A phenylalanine projects from one helix of the target, a putative phage-related protein from Leptospira, within a site that also spans acidic patches, a strand and the C-terminal tail. The binder is a 90-residue minibinder that meets this surface with its second and third helices and its terminal loop. All structures and outcomes described here are model predictions rather than experimental results.

Target sequence: MSTKWKILYFTEKEDQPSEIEIFINSKDERNQAKIFAWLDKLAELGPNLPRPYADLLIDGIHELRIKLSGSQIRILYFFCYKDYIILTNQFVKNTDKVPKAEINKAIKRRETFLQKYTEKILKELNL

Starting binder sequence: LEELMRKIAELVKEIVRLIAEGKYDEAKEKIKELFRLRNELHRKARESGSPKAQRRARRHLFREEQKVWKMAAKVGSEKVPLAGLGLNPV

Folding the sequences together gives this model.
Amino acid sequence: MSTKWKILYFTEKEDQPSEIEIFINSKDERNQAKIFAWLDKLAELGPNLPRPYADLLIDGIHELRIKLSGSQIRILYFFCYKDYIILTNQFVKNTDKVPKAEINKAIKRRETFLQKYTEKILKELNL
Amino acid sequence: LEELMRKIAELVKEIVRLIAEGKYDEAKEKIKELFRLRNELHRKARESGSPKAQRRARRHLFREEQKVWKMAAKVGSEKVPLAGLGLNPV
């Protein structure tokens, strides 16, 4: 599969920026560049982005692993509709284990997203 | 890239005005156009091979889209269908 994937950010409220967008914009220029470089790689490779940069956690929830200056972050995501990647939430790695609360948040956000957005709706919005 | 950023800024001004005037169906159509231009801006910035261009594009979009979000919140966001505005293509 060589088709470029479409990366979208989950948002709780349609009248606010996504948590992930706010998080990225809080970083300095160099760290922002690192984050977007990895998102570009994720968009290019999709499910073929290899360990140790990405991993399947559970129930179709994946993690993207990004090393920043002074911290390591994780972005959780899932695949849908053949060529979409939805980023659900992010956290700073404090231990080797992904917190169950973050995984549960991603699962719930996936349910919310899929109930609200069909593939047809996304295409009609030019997404 | 600069021309497209300018077009996006002008479109956002129009979207904000339409929302303020209660012309929500027209605003919805312009928001779909905004998403089309957003996709093109990201594509052009990516094709340039310039990380600086990509950063400028993302900063510009974030700043401009906040203006729409602010106006939508002011009039009641349920009146303005902003579906996908926070769904930013990378």
């Amino acid at each position: 599969m060589s088709t470029k994937w479409k990366i979208l950010y989950f948002t709780e409220k349609e009248d606010q920026p996504s948590e992930i967008e706010i998080f990225i914009n809080s970083k300095d220029e160099r760290n922002q560049a690192k984050i977007f470089a990895w998102l570009d790689k994720l968009a290019e490779l999709g499910p073929n982005l290899p360990r140790p940069y990405a991993d399947l956690l559970i129930d179709g929830i994946h993690e993207l692993r990004i090393k920043l200056s002074g911290s390591q972050i994780r972005i959780l995501y899932f695949f849908c509709y053949k060529d979409y990647i939805i980023l659900t939430n992010q956290f700073v790695k404090n231990t080797d284990k992904v917190p169950k609360a973050e995984i549960n948040k991603a699962i719930k956000r996936r349910e919310t997203f899929l109930q609200k957005y069909t593939e047809k709706i996304l295409k009609e919005l030019n997404l | 890239l600069e021309e497209l950023m300018r077009k996006i800024a002008e479109l956002v001004k129009e979207i904000v005005r339409l929302i303020a005037e209660g012309k929500y169906d027209e605003a919805k159509e312009k928001i779909k156009e905004l998403f089309r231009l957003r996709n093109e801006l990201h594509r052009k910035a990516r094709e340039s091979g310039s990380p600086k261009a990509q950063r400028r594009a993302r900063r510009h979009l974030f700043r401009e889209e906040q203006k729409v979000w602010k106006m939508a919140a002011k009039v009641g966001s349920e009146k303005v269908p902003l579906a996908g505005l926070g769904l930013n293509p990378v």

## Variant 1: K32Q

K32Q replaces a lysine on the binder's second helix that rests against target L125 and makes a backbone hydrogen bond to N126. The predicted effect on binding is neutral. Glutamine only grazes the tail, suggesting that the lysine's contacts are dispensable. The starting design is retained.

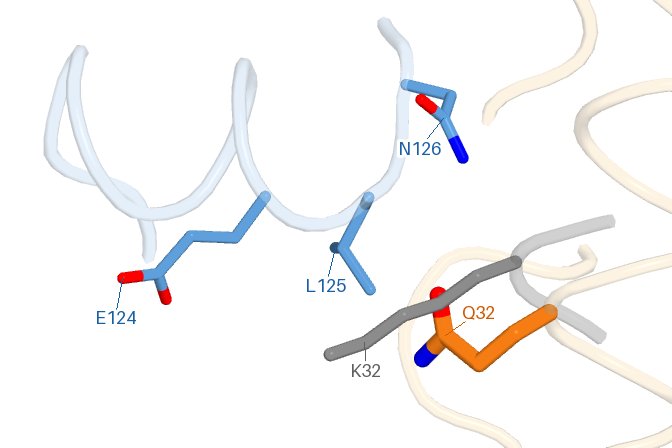
K32Q beside target E124, L125 and N126, with the old side chain gray, the new one orange and target residues blue. Throughout, dashed lines are the polar contacts of just the one model drawn; the text goes by what most predictions agree on, which may be fewer bonds.

## Variant 2: R58L

R58L changes a third-helix arginine that lies against the target's phenylalanine, F36. The edit is predicted to weaken binding greatly and is discarded. No reliable pose emerges, though leucine may lack the reach or flat surface that arginine offers an aromatic ring.

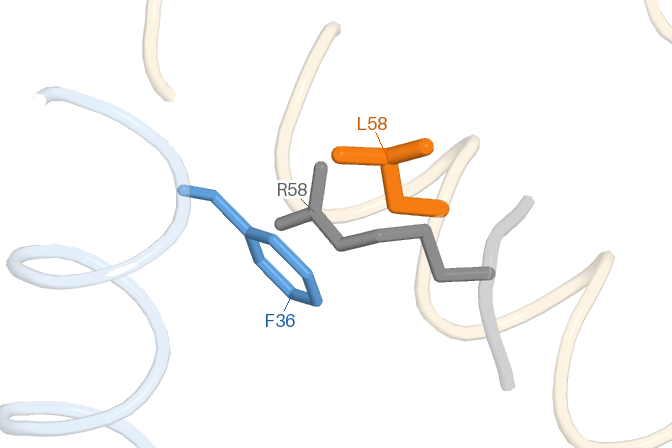
R58L beside target F36.

## Variant 3: S77K, L82N, L87R

In the binder's loop, S77 touches target D15, L82 touches E14 and D15, and L87 sits among L8, F113, Y117 and L127. Introducing S77K, L82N and L87R brings a steep decline in predicted binding, so none is kept. The pose is uncertain. A charge at hydrophobic position 87 is a plausible cause, but is not isolated.

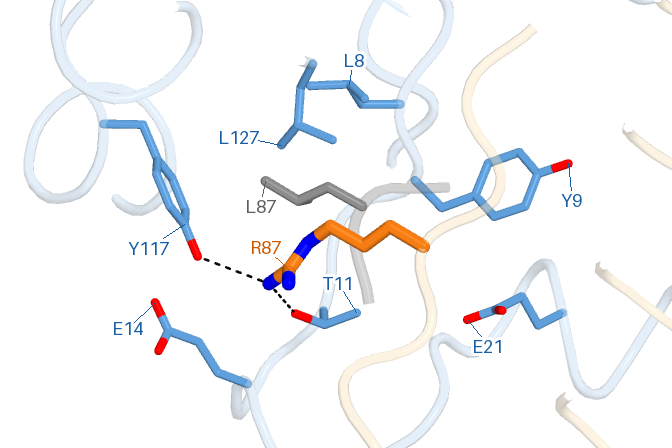
L87R with target residues including L8, Y117 and L127.

## Variant 4: F62I, L82P, L87F

F62I, L82P and L87F alter the same two leucines and a third-helix residue that contacts target P17 and E21. The predicted effect is strongly unfavorable, and the set is dropped. The binder cannot be placed with confidence. Losing the ring at 62, constraining the loop with proline or crowding position 87 could each contribute.

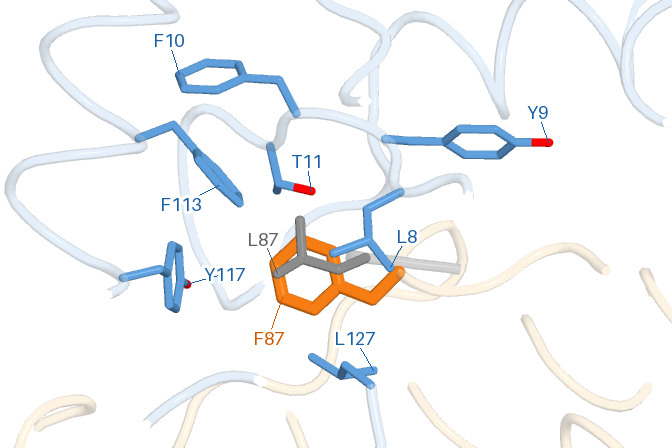
L87F with target residues including L8, F113, Y117 and L127.

## Variant 5: R55Y, L87V, V90F

Binder R55 forms a salt bridge with target E29, while V90 pairs its backbone with I7 and touches I7, Y9 and L39. R55Y and V90F, together with L87V in the hydrophobic cluster, are predicted to leave binding about unchanged and are not adopted. Y55 meets target E29 and Q32, V87 keeps L8 and L127, and F90 leaves the strand for F36 and D40. Gains and losses may cancel.

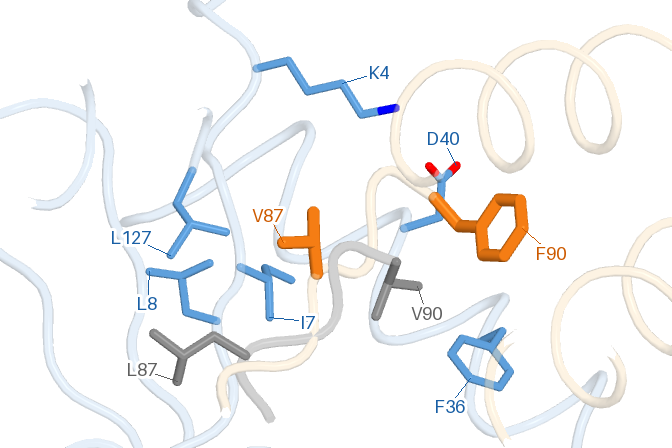
L87V and V90F near target I7, L8, F36, D40 and L127, with the old binder superimposed on the new pose.

## Variant 6: S77N, A83I, L87V

S77N and L87V revisit the contacts with target D15 and the hydrophobic cluster, while A83I replaces a loop alanine that touches Y117 and makes a backbone hydrogen bond to E14. Together they bring no real shift in predicted binding, and the starting design stands. N77 stays against D15, but I83 and V87 merely brush the target. The contacts do not explain why these losses cost so little.

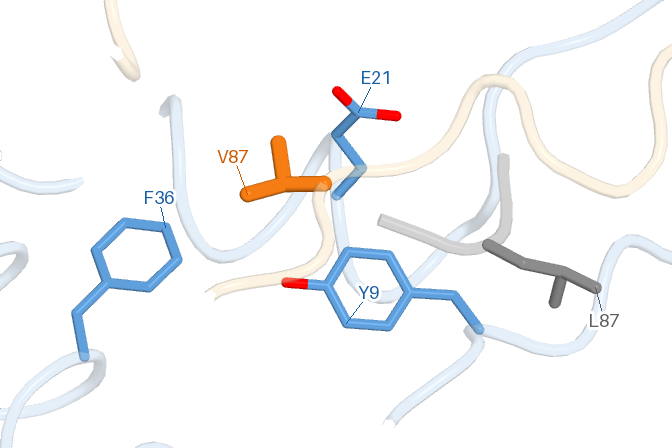
L87V with target Y9, E21 and F36, with the old binder superimposed on the new pose.

## Variant 7: R55V

R55V removes the third helix's salt bridge to target E29. The predicted effect is strongly favorable, making this the best design so far. Valine nestles against target E29, Q32, A33 and F36, while binder Q54 and R59 gain hydrogen bonds to D40 and Q32, respectively. A compact side chain probably seats the helix better than arginine or tyrosine does.

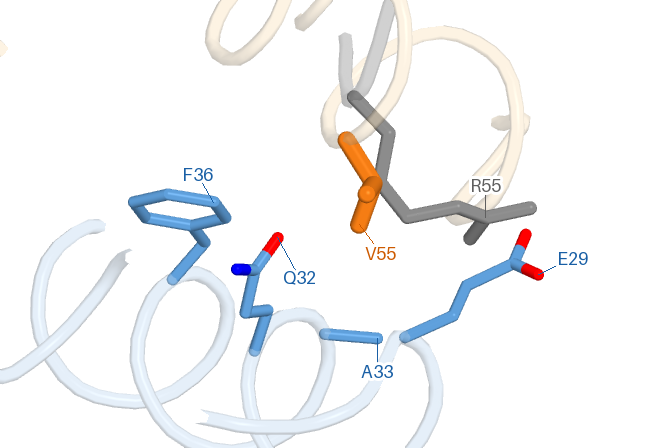
R55V beside target E29, Q32, A33 and F36.

## Variant 8: R38D, Q66W

R38D and Q66W change peripheral helix residues that scarcely reach target L127 and P17, respectively. The pair is predicted to weaken binding sharply and is rejected. W66 now rests on P17, and D38 has no lasting target contact. These contacts leave the decline unexplained, although added negative charge may suit this acidic site poorly.

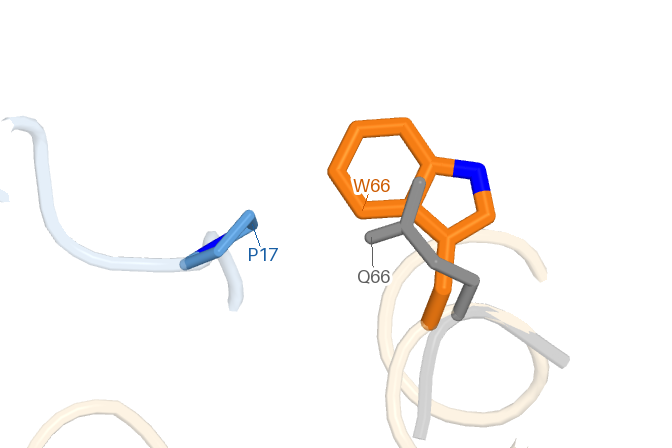
Q66W beside target P17.

## Variant 9: R46K, R58F, A73K

Binder R46 forms a salt bridge with target D40 but lies near the like-charged K4, R58 touches F36, and A73 has no stable partner. Introducing R46K, R58F and A73K yields an improvement in predicted binding, and all three are carried forward.

F58 spans target E21, I24, N25 and F36. K73 reaches D15, which also gains a hydrogen bond from binder S77, while K46 loses the salt bridge. A broad ring at 58 may cover surface that leucine cannot, but its contribution is not separated from the others.

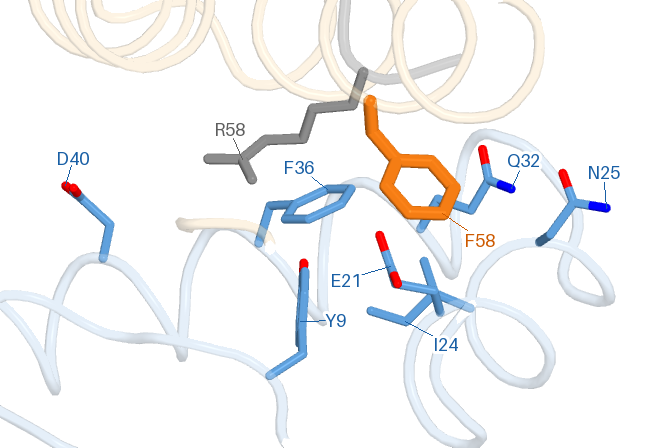
R58F with target residues including E21, I24, N25 and F36.

## Variant 10: L82K

L82K replaces the loop leucine lying against target E14 and D15. The predicted effect is negligible, so leucine stays. Lysine forms a salt bridge with D15, perhaps offset as binder K32 and F35 lose contacts with the target's tail.

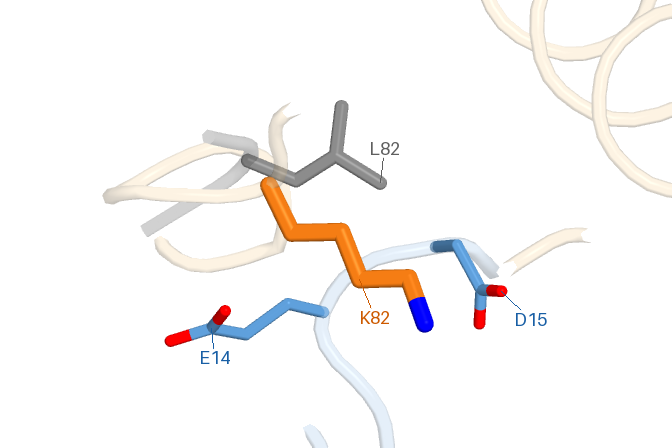
L82K beside target E14 and D15.

## Variant 11: N39L, V55K, L87S

Binder N39 hydrogen-bonds to the backbone of target N126, V55 touches E29, Q32 and A33, and L87 touches F113, Y117 and L127. N39L, V55K and L87S are together predicted to weaken binding greatly and are discarded. The pose shifts: L39 cannot make the side-chain hydrogen bond, K55 loses A33, and S87 leaves its hydrophobic partners. Any of these could underlie the decline.

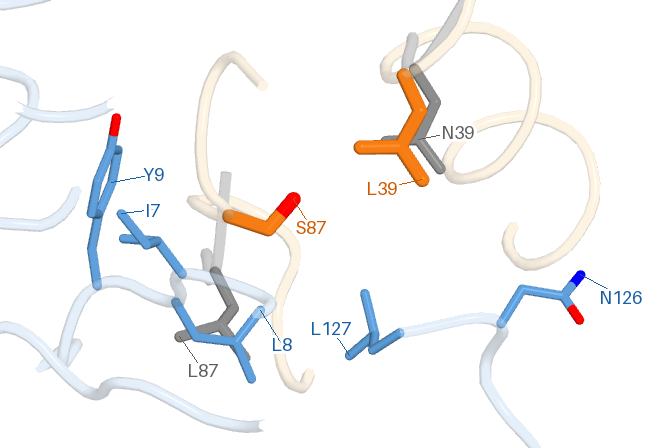
L87S and N39L near target I7, L8, Y9, N126 and L127, with the old binder superimposed on the new pose.

## Variant 12: K32R

K32R exchanges the lysine contacting target L125 and N126 for another basic residue. It produces no appreciable shift in predicted binding and is not kept. The backbone hydrogen bond survives while packing against L125 is lost, again suggesting a tolerant position.

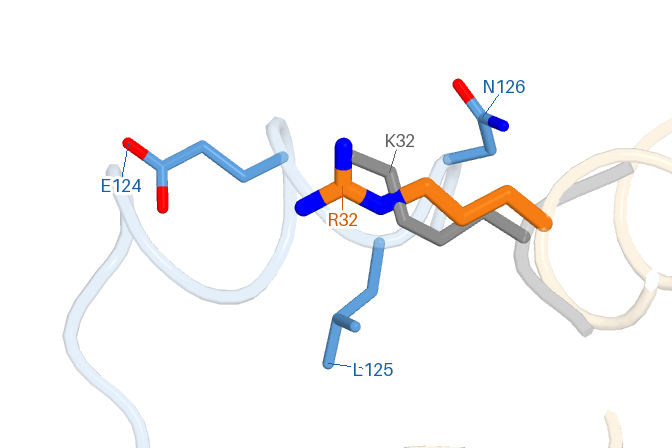
K32R beside target E124, L125 and N126.

## Variant 13: R59L, L82Y, N88E

Binder R59 hydrogen-bonds to target Q32, L82 touches E14 and D15, and N88 bonds to both E21 and the backbone of Y9. The predicted effect of R59L, L82Y and N88E is strongly unfavorable, and the best design so far stands. No dependable pose results. Repulsion between E88 and target E21 is one possible cause, and losing the bond to Q32 is another.

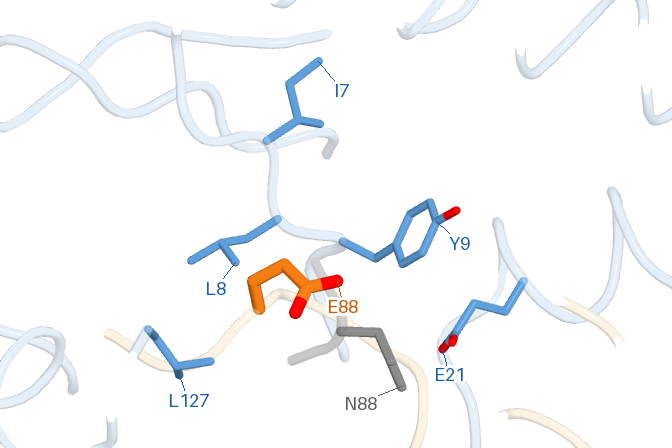
N88E near target I7, Y9 and E21, with the variant superimposed on the earlier design's pose.

## Variant 14: L87V

L87V, now alone, shortens the side chain touching target F113, Y117 and L127. Binding is predicted to stay about the same, and leucine is retained. Valine contacts L8, Y117 and L127, so a smaller aliphatic residue appears sufficient.

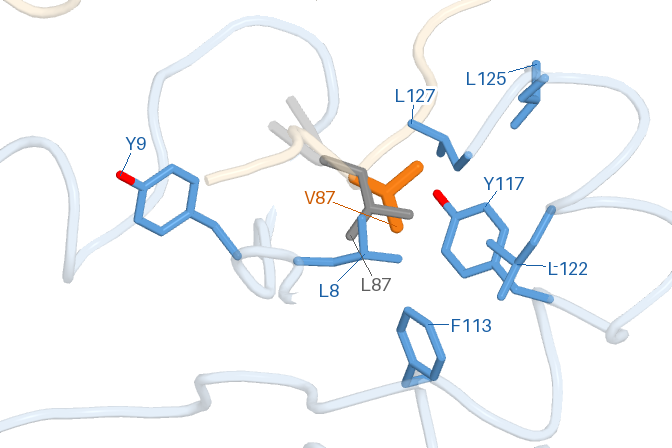
L87V with target residues including L8, F113, Y117 and L127.

## Variant 15: F35R, Q54R

Binder F35 lies against target L125 and L127, and Q54 against F36. Introducing F35R and Q54R brings an improvement in predicted binding, and both join the best design so far. R35 still touches L125 and adds a hydrogen bond to its backbone, while R54 keeps F36 and forms a salt bridge with D40. Each arginine seems to combine packing with a polar bond, though neither can be credited alone.

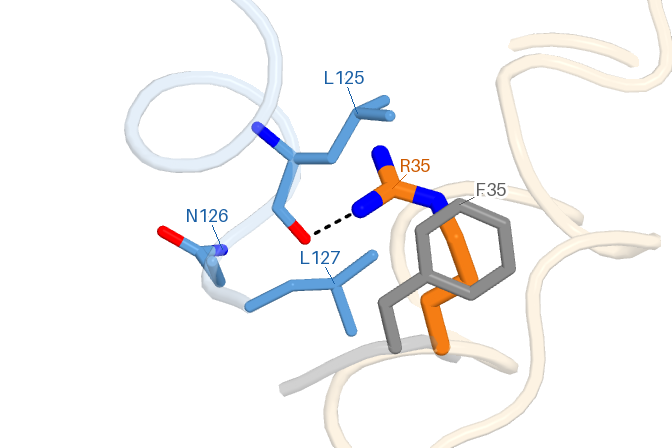
F35R beside target L125, N126 and L127.

## Variant 16: R54Y

R54Y replaces the arginine that engages target F36 and D40. The predicted effect is unfavorable, so arginine stays. Tyrosine preserves the F36 contact but not the salt bridge, which suggests that charge matters here, although contacts by binder F62, L87 and N88 are also lost.

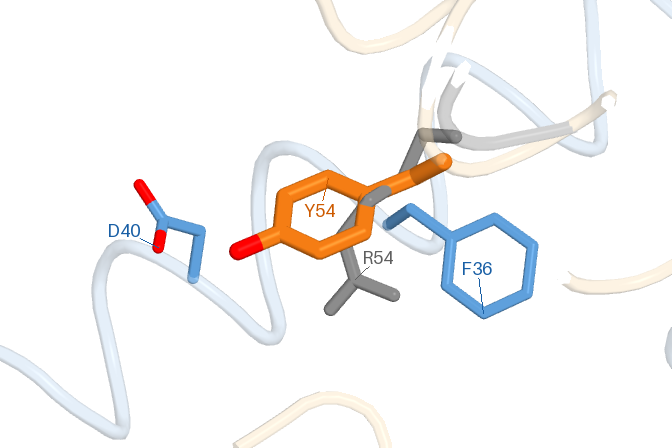
R54Y beside target F36 and D40.

## The final design and the target's preferences

The best design overall carries F35R, R46K, Q54R, R55V, R58F and A73K. It is predicted to bind far better than the start, with a confidently modelled interface.

Final binder sequence: LEELMRKIAELVKEIVRLIAEGKYDEAKEKIKELRRLRNELHRKAKESGSPKARVRAFRHLFREEQKVWKMAKKVGSEKVPLAGLGLNPV

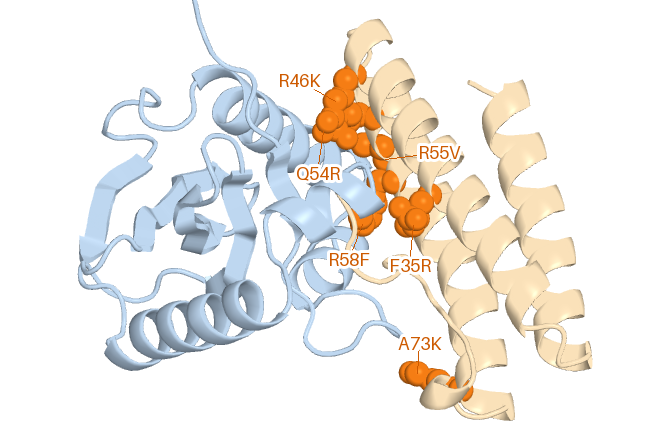
The final complex, with the target pale blue, the binder pale orange and side chains that differ from the start as orange spheres.

The predictions favor a third helix fitted closely around target F36. The clearest preference is for compact valine at binder position 55, followed by arginine at 54 within reach of D40. Phenylalanine appears to suit 58, where leucine should be avoided. Binder R59, F62, W69 and K73 extend this face from target Q32 to the loop around D15.

On the second helix, the favored design uses hydrogen-bond donors at 35 and 39 to hold the backbone of the target's tail. In the binder's loop, N88 and V90 pair with the target's strand, and position 87 takes leucine or valine. Position 32 tolerates glutamine or arginine, and 82 tolerates lysine. Charged, polar or aromatic residues at 87 and acidic residues at 38 or 88 are best avoided, although that evidence comes only from combined edits.